The binder covered a surface of the target built largely from strands, where aromatic and aliphatic side chains lay beside a short helix and a loop near the N-terminus, with charged residues around them. The target was the plasmid replication, integration and excision activator from Pseudonocardiales.

Target sequence: MPIIPTRFAAEFGEVFPFGAFVLGVEPSIEFQSDPAAPKRQERDRETNELVWVVRALDANEEAARFGAEFKVKVAAPQQPVPPPKIQGFPYAPVEFEGLTITPYANNRGRIAHSFRAKGLKAPGGSKASRSANSEQKSAA

The starting design, an 88-residue minibinder: DDDDDDEDEDDGNVAEILRPLAIAIYEAAKRENPDGDEDKIEALLERRVARFIREEFPDDDDEEETYQDYFILRRLIFILIRQYIRRQ

Predicted complex (target, then binder):
């Protein structure tokens, strides 16, 4: 009987309360035992979409003790585009949409986690009002 | 391939092991704070989660990996607690 993987949804702000920055986006390359074999981009087993790796930096300074970098896999038909960089700063601030986390035990028996997301967005900021003037009650 | 294939990975059970433990820690903190003050419950959770991790996952010789284990476990336990609260 197959063991059901325990991937669960997680709110971005709860996982990364100090935010995150994009370091880079690259295709997720399948492992190959033969180094001469052509490289192939991983595809999501459920959706068959291409998988991308977003390298990111956790802004929580406690994470800096072990490097602060983490990776998020995104299944998407096209390479995700990071949000714009902050002027004068080398990295783009980011939030991950549809974030899920999978805890697991690694090869050394230690607890680890991996991340997946549906996409990227700029952190919550001021939002322009929608043009909603036609909903004004002119009829009464 | 180095065993990240999860057909029979023992990592398929980690969340199912952690979830009832996280819930038990939260319910105990609530019982110790019957007036329901959310700030007091949160502070107690921080202390109880830290104690739980220290007692159940003792430090080893690698300080960096020990701190990383604590960081990851604390993150996971609090996510599970918050999800439980939202389902109530």
């Amino acid at each position: 009987m197959p063991i059901i993987p325990t991937r669960f949804a997680a709110e971005f702000g709860e996982v990364f309360p100090f935010g995150a920055f994009v370091l880079g986006v690259e295709p997720s390359i399948e492992f190959q035992s033969d180094p001469a074999a052509p490289k192939r981009q991983e595809r999501d087993r459920e959706t068959n979409e291409l998988v991308w790796v977003v390298r990111a930096l956790d802004a929580n300074e406690e994470a800096a003790r072990f490097g602060a970098e983490f990776k998020v896999k995104v299944a998407a038909p096209q390479q995700p585009v990071p949000p714009p960089k902050i002027q004068g700063f080398p990295y783009a601030p980011v939030e991950f949409e549809g974030l899920t986390i999978t805890p697991y035990a690694n090869n050394r028996g230690r607890i680890a986690h991996s991340f997946r997301a549906k996409g990227l967005k700029a952190p919550g900021g001021s939002k322009a009002s929608r043009s909603a003037n036609s909903e004004q009650k002119s009829a009464a | 391939d180095d065993d990240d294939d999860d057909e029979d990975e023992d990592d398929g059970n980690v969340a199912e092991i952690l979830r009832p433990l996280a819930i038990a820690i939260y319910e105990a903190a609530k019982r110790e704070n019957p007036d329901g003050d959310e700030d007091k419950i949160e502070a107690l959770l921080e202390r109880r989660v830290a104690r739980f991790i220290r007692e159940e996952f003792p430090d080893d010789d690698d300080e960096e990996e020990t701190y990383q284990d604590y960081f990851i476990l604390r993150r996971l336990i609090f996510i599970l607690i918050r999800q439980y609260i939202r389902r109530q």

Most of the starting contacts came from the binder's third helix, with some help from its first. All structures and shifts in binding described here came from computation, not from measurement.

The first step examined asparagine in place of the binder's Arg75, and the predicted result was a large loss of binding relative to the start. From the third helix, the arginine had formed a salt bridge with target Asp58 and hydrogen bonds with target His113 and the Val15 backbone. The variant could not be placed reliably, plausibly because asparagine lacked both the reach and the charge.

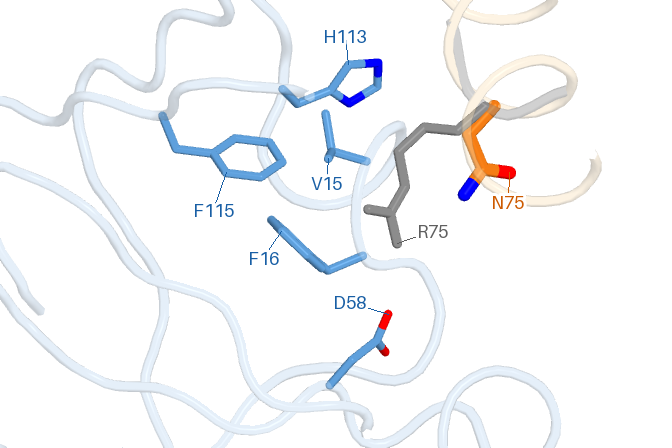
Asparagine (orange) in place of Arg75 (gray), with target Val15, Asp58 and His113 in blue. In every panel, a dashed line is a polar contact in that particular model; the text counts only contacts that most of the models share.

With valine in place of Asp60 and serine in place of Ile79, the binder was expected to bind far worse. Its Asp60 had paired with target Arg110, and its Ile79 had rested against target Phe8, Ala10 and Val15. No dependable complex emerged, and either removing the charge or making a nonpolar contact polar could have been responsible.

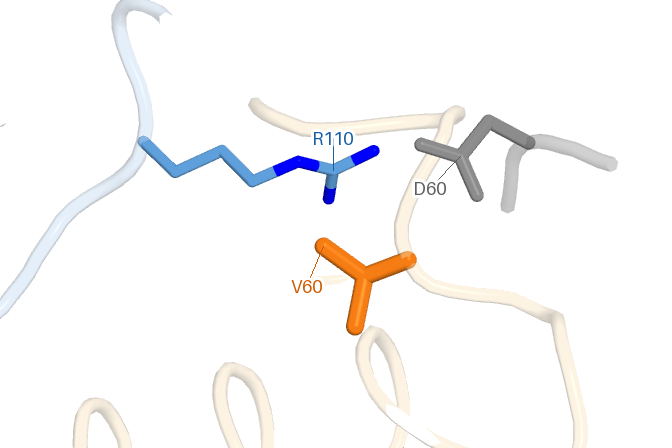
Valine in place of Asp60, laid onto the earlier pose beside target Arg110.

The next mutant had phenylalanine in place of Val14 and valine in place of Leu73; predicted binding was preserved. The ring traded contact with target Pro103 for Ala105, and both positions still met target Ile111. This patch seemed to accept nonpolar groups of different sizes, but without a gain the mutations were dropped.

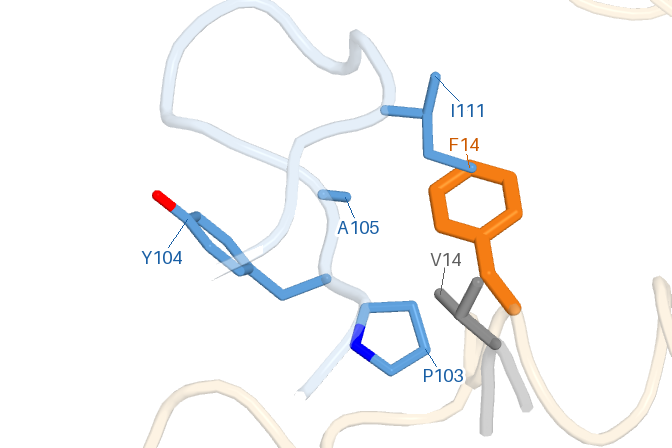
Phenylalanine in place of Val14, with target Pro103, Tyr104, Ala105 and Ile111.

For leucine in place of Gln68 with valine in place of Ile79, the computed result was a large loss of binding. The glutamine had leaned on target Phe66, and the variant had no trustworthy placement. Valine may have underfilled the space by target Phe8, Ala10 and Val15, though its effect was not isolated.

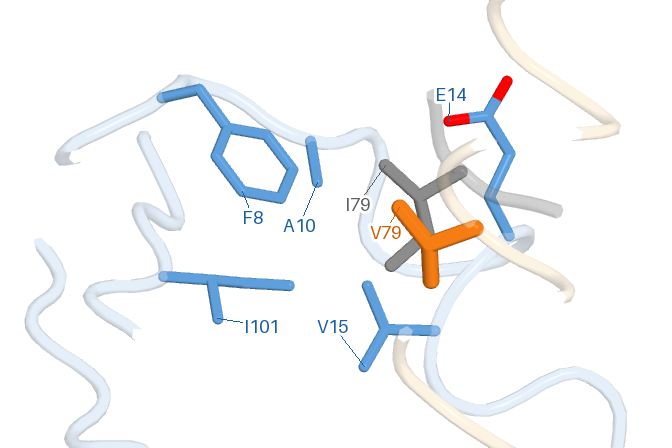
Valine in place of Ile79, with target Phe8, Ala10 and Val15.

Given glutamate in place of Asp5 and glycine in place of Ala15, the binder was predicted to bind about equally well. Its position 5 made no lasting contact either way. The alanine had met target Phe8 and Pro103, which glycine only grazed, but the binder shifted and brought its Leu18 against that proline, perhaps compensating. Neither mutation was kept.

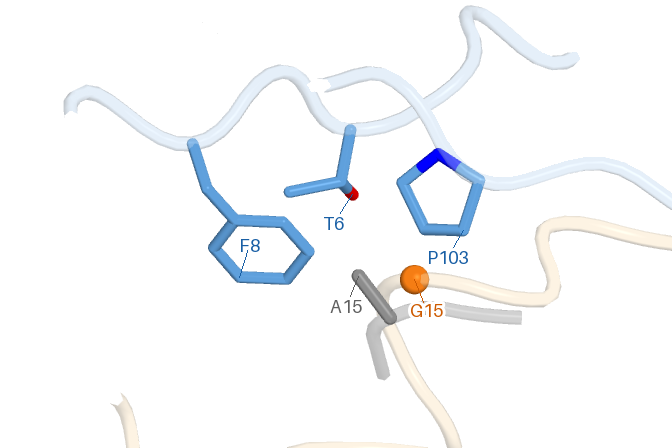
Glycine in place of Ala15, with target Thr6, Phe8 and Pro103.

Another mutant carried leucine in place of Asp60 and aspartate in place of Glu65; modelled binding was diminished. Both original acids had formed salt bridges with target Arg110, and the glutamate also with Arg108. Neither the uncharged leucine nor the shorter aspartate kept these, which suggested that charge pairing here helped the starting design.

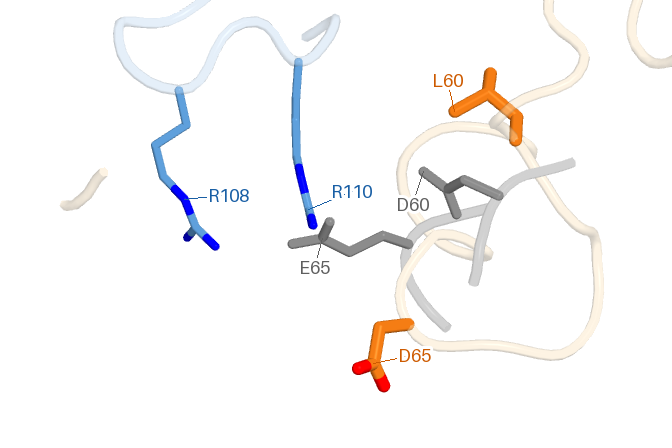
Aspartate in place of Glu65 and leucine in place of Asp60, with target Arg108 and Arg110.

Binding was next examined with serine in place of Glu7 and asparagine in place of Glu64, and the prediction was a loss. Binder position 7 had no stable partner before or after, while position 64 went from brushing target Arg65 and Phe66 to brushing only the arginine. These contacts did not explain the result.

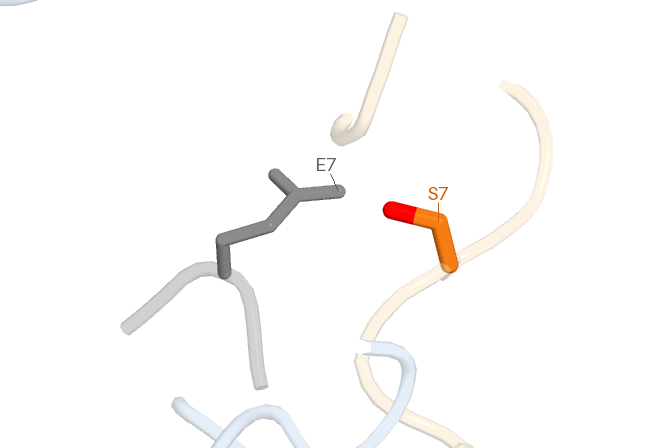
Serine in place of Glu7, with the old binder laid onto the new pose and no target residue near enough to draw.

With glycine in place of Arg74, the binder was expected to bind worse. A salt bridge to target Glu62 disappeared, and the binder shifted, taking its Tyr67 and Gln68 off target Phe66. The lost charge pair may have mattered, as may glycine's tendency to loosen a helix.

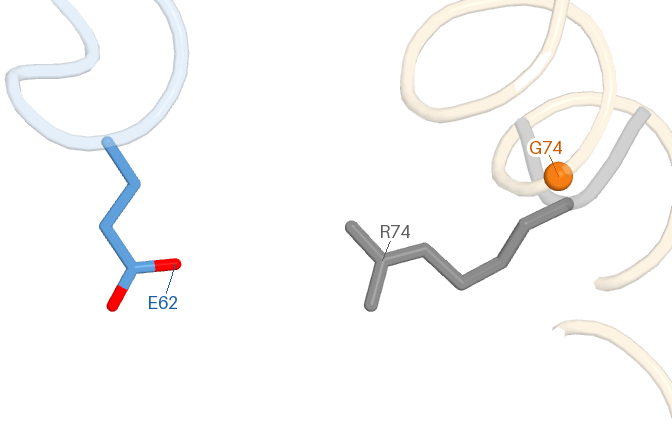
Glycine in place of Arg74, with target Glu62.

The following mutant had glutamine in place of Asp10 and serine in place of Ala15; predicted binding held level. The glutamine only skimmed target Tyr104 and Ala105, where aspartate had made no regular contact. In a shifted pose, the serine stayed against target Phe8 and hydrogen-bonded to the Thr6 backbone. That bond perhaps only repaid the cost of shedding water, and the pair was set aside.

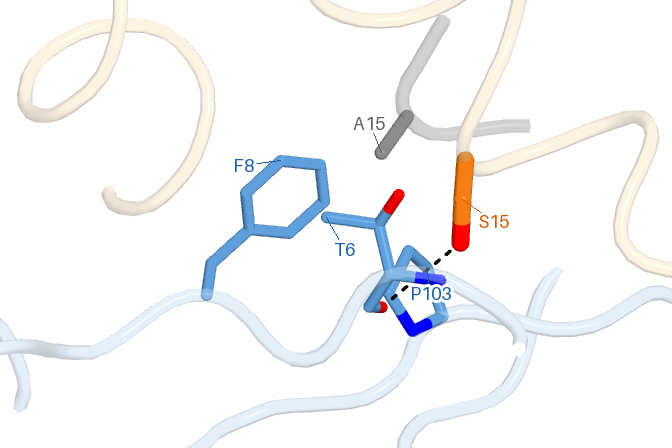
Serine in place of Ala15, with target Thr6, Phe8 and Pro103.

For phenylalanine in place of Ile79, the computed result was a large loss of binding. No reliable complex was found, so crowding against target Phe8, Ala10 and Val15 was only an inference. Together with the serine and valine variants, this suggested a site that needed isoleucine's shape as well as its nonpolar character.

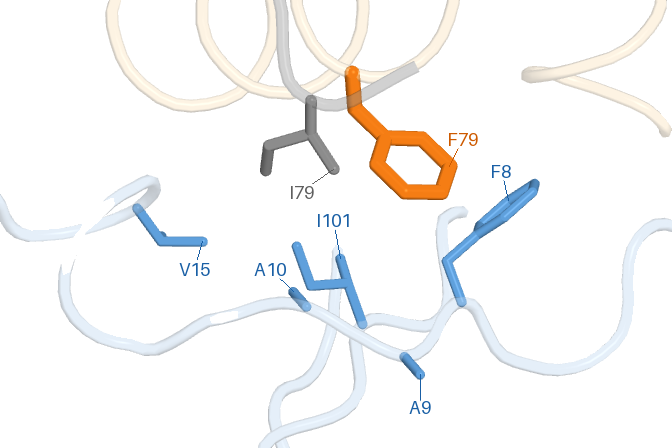
Phenylalanine in place of Ile79, with target Phe8, Ala10, Val15 and Ile101.

Given glutamine in place of Glu16 and isoleucine in place of Leu80, the binder was predicted to bind worse. The glutamate had no consistent partner, whereas the leucine had lain against target Phe8. Branching nearer the backbone may have spoiled that fit, but the variant's placement was uncertain and neither mutation was tried alone.

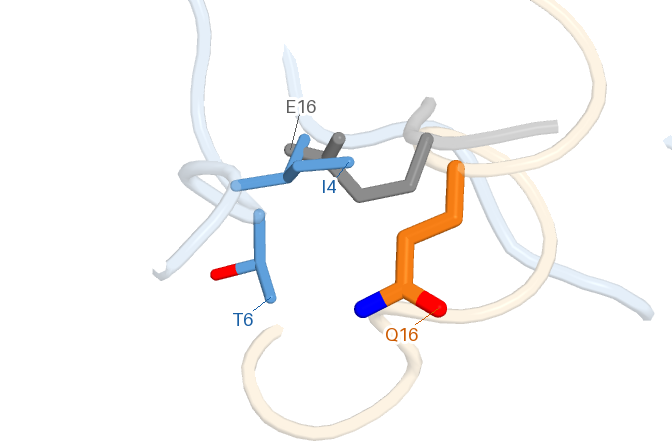
Glutamine in place of Glu16, with target Ile4 and Thr6.

A further mutant combined tyrosine in place of Asp2 with valine in place of Leu76; modelled binding fell sharply. The aspartate had not engaged the target, while the leucine had reached target Ile101, Pro103 and His113. Valine was plausibly too short for that span, although no credible pose was available to show it.

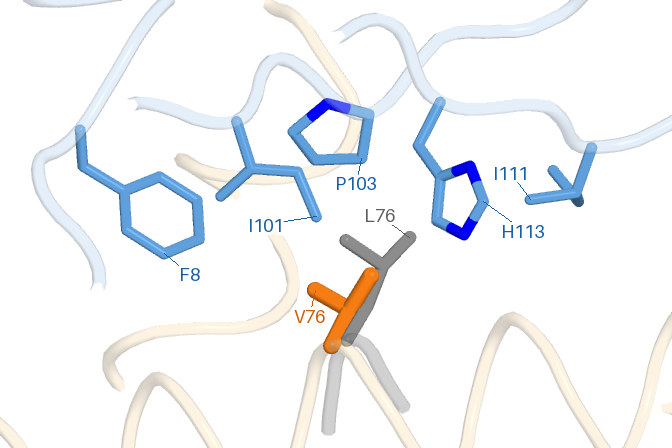
Valine in place of Leu76, with target Ile101, Pro103 and His113.

Serine in place of Asp8 was examined with phenylalanine in place of Gln68, and the result was a predicted gain in binding over the start. Binder position 8 remained without a steady partner. Where glutamine had met target Phe66, the ring settled among target Phe16, Ala68, Phe70 and Phe115 as the binder moved. Burial in this aromatic cluster was the likelier cause, and both mutations went forward in the best design so far.

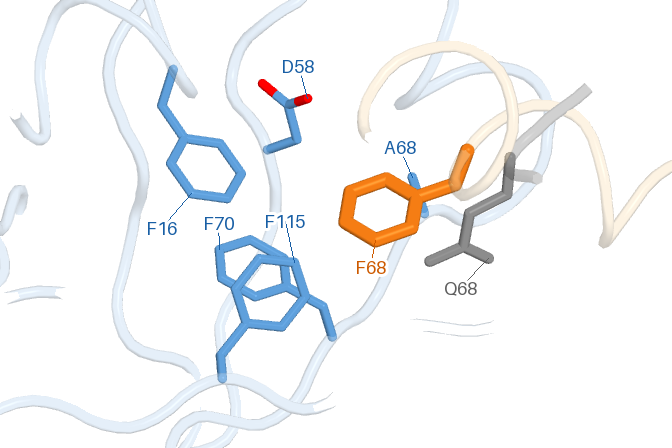
Phenylalanine in place of Gln68, with the old binder laid onto the new pose, beside target Phe16, Ala68, Phe70 and Phe115.

With leucine in place of Ile72, that design was expected to bind far worse. Leucine still met target Phe16, His113 and Phe115 but lost Ile101, and the binder shifted so that its Phe68 left target Phe16 and Phe115. A small difference in branching apparently disturbed the ring one helical turn away.

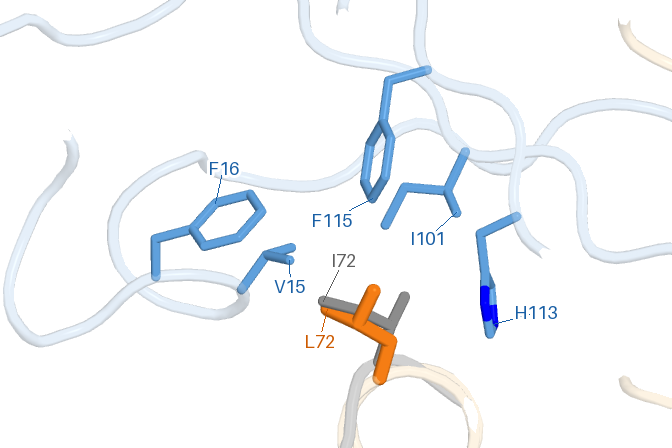
Leucine in place of Ile72, with target Phe16, Ile101, His113 and Phe115.

The next mutant had asparagine in place of Asp69; predicted binding was preserved. The amide kept the contacts with target Ile111, Ala112 and His113, including the hydrogen bonds to that histidine. Shape and hydrogen bonding seemed to matter more than charge, and the aspartate stayed.

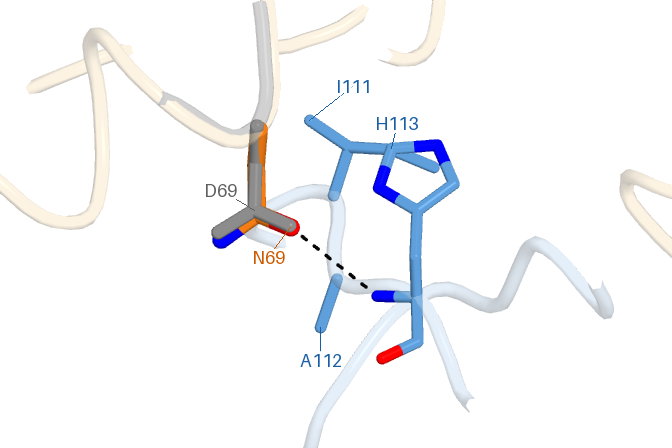
Asparagine in place of Asp69, with target Ile111, Ala112 and His113.

For threonine in place of Phe71, the computed result was a gain in binding over the best design so far. The ring had lain against target Glu62 and Ala63, whereas threonine made no persistent contact, and binder Asp62 and Glu65 gained salt bridges to target Arg110. Removing a bulky group beside an acid may have let the binder sit more comfortably. The threonine was kept.

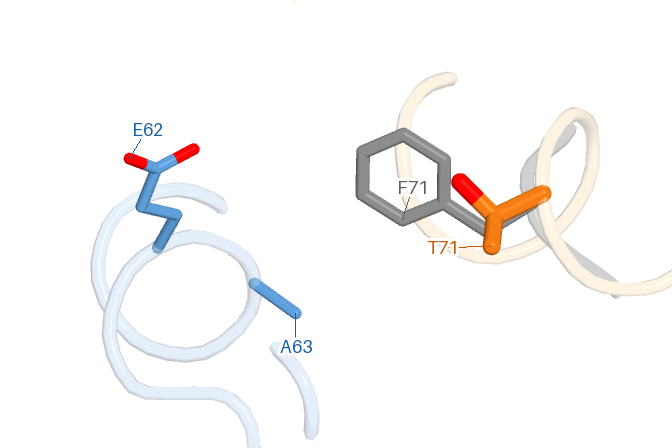
Threonine in place of Phe71, with target Glu62 and Ala63.

Given aspartate in place of Glu63 and isoleucine in place of Glu64, the binder was predicted to bind better. Both glutamates had touched target Phe66. The aspartate now only grazed target Arg110, while the isoleucine covered target Gly67 and Ala68, small residues that left room for a nonpolar group. Binder Asp62 and Glu65 lost their salt bridges, and binder Glu7 gained one with target Arg7. The new packing may have outweighed the losses, and both mutations were carried forward.

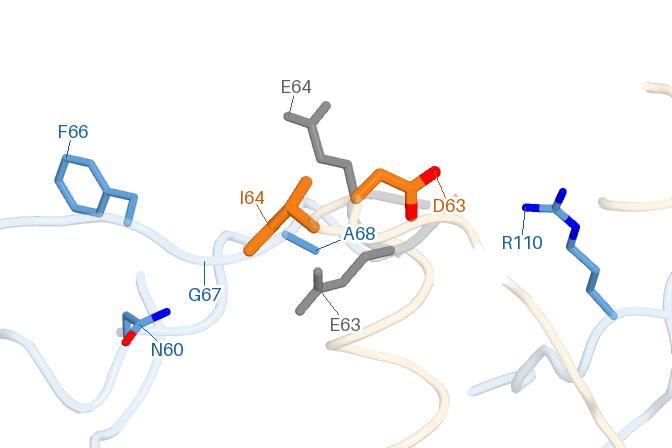
Isoleucine in place of Glu64 and aspartate in place of Glu63, with target Phe66, Gly67, Ala68 and Arg110.

Another mutant had aspartate in place of Glu7 and leucine in place of Ala15; modelled binding was greatly diminished. The shorter acid lost salt bridges to target Arg7 and Arg116. Leucine met target Phe8 and Pro103 where alanine had met Thr6 and Pro103, and the binder shifted, drawing its Leu18 off that phenylalanine. Lost reach, added bulk or both could have caused the drop.

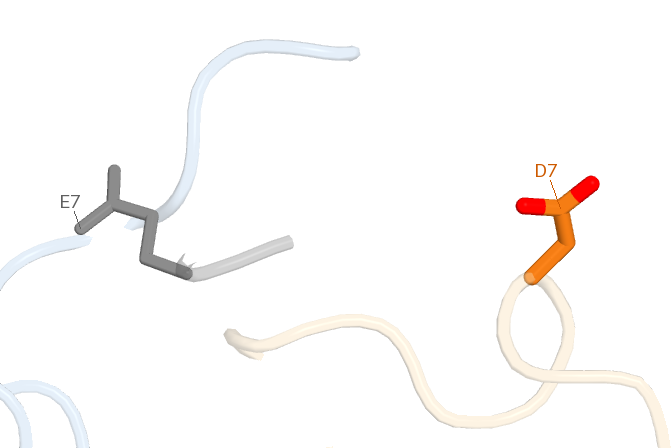
Aspartate in place of Glu7, with the old binder laid onto the new pose and no target residue near enough to draw.

The best design overall came from the seventeenth step and differed from the start by Ser8, Asp63, Ile64, Phe68 and Thr71. It was predicted to bind far better than the start, with a confidently modelled interface.

Its sequence: DDDDDDESEDDGNVAEILRPLAIAIYEAAKRENPDGDEDKIEALLERRVARFIREEFPDDDDDIETYFDYTILRRLIFILIRQYIRRQ

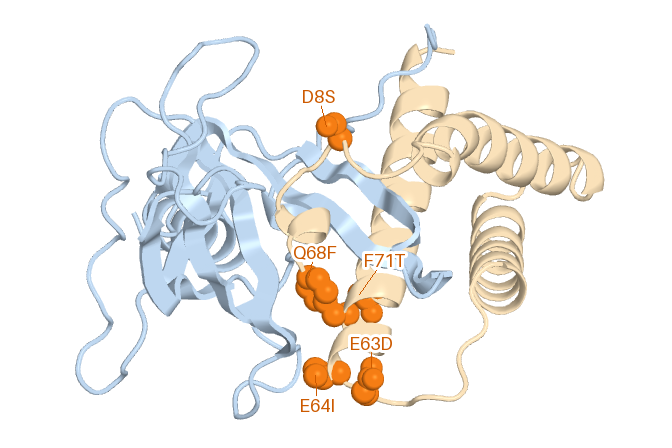
The final complex, with the target in pale blue, the binder in pale orange and side chains that differ from the start as orange spheres.

The predictions favored a closely fitted nonpolar face on the binder's third helix: Phe68 in the target's aromatic cluster, Ile72 beside it, and Ile79 further along. Binder Ile64, Leu76 and Leu80 extended that face, although their support, like that for Phe68, came from paired mutations. Among the binder's polar positions, the predictions favored arginine at 75 and, less strongly, at 74, aspartate or asparagine at 69, and threonine over phenylalanine at 71. A small residue at 15 and acids long enough to reach the target's arginines also appeared suitable. The main things to avoid were shortening the binder's Arg75 and changing the size or branching of its central isoleucines and leucines, where even conservative mutations came with weaker predicted binding.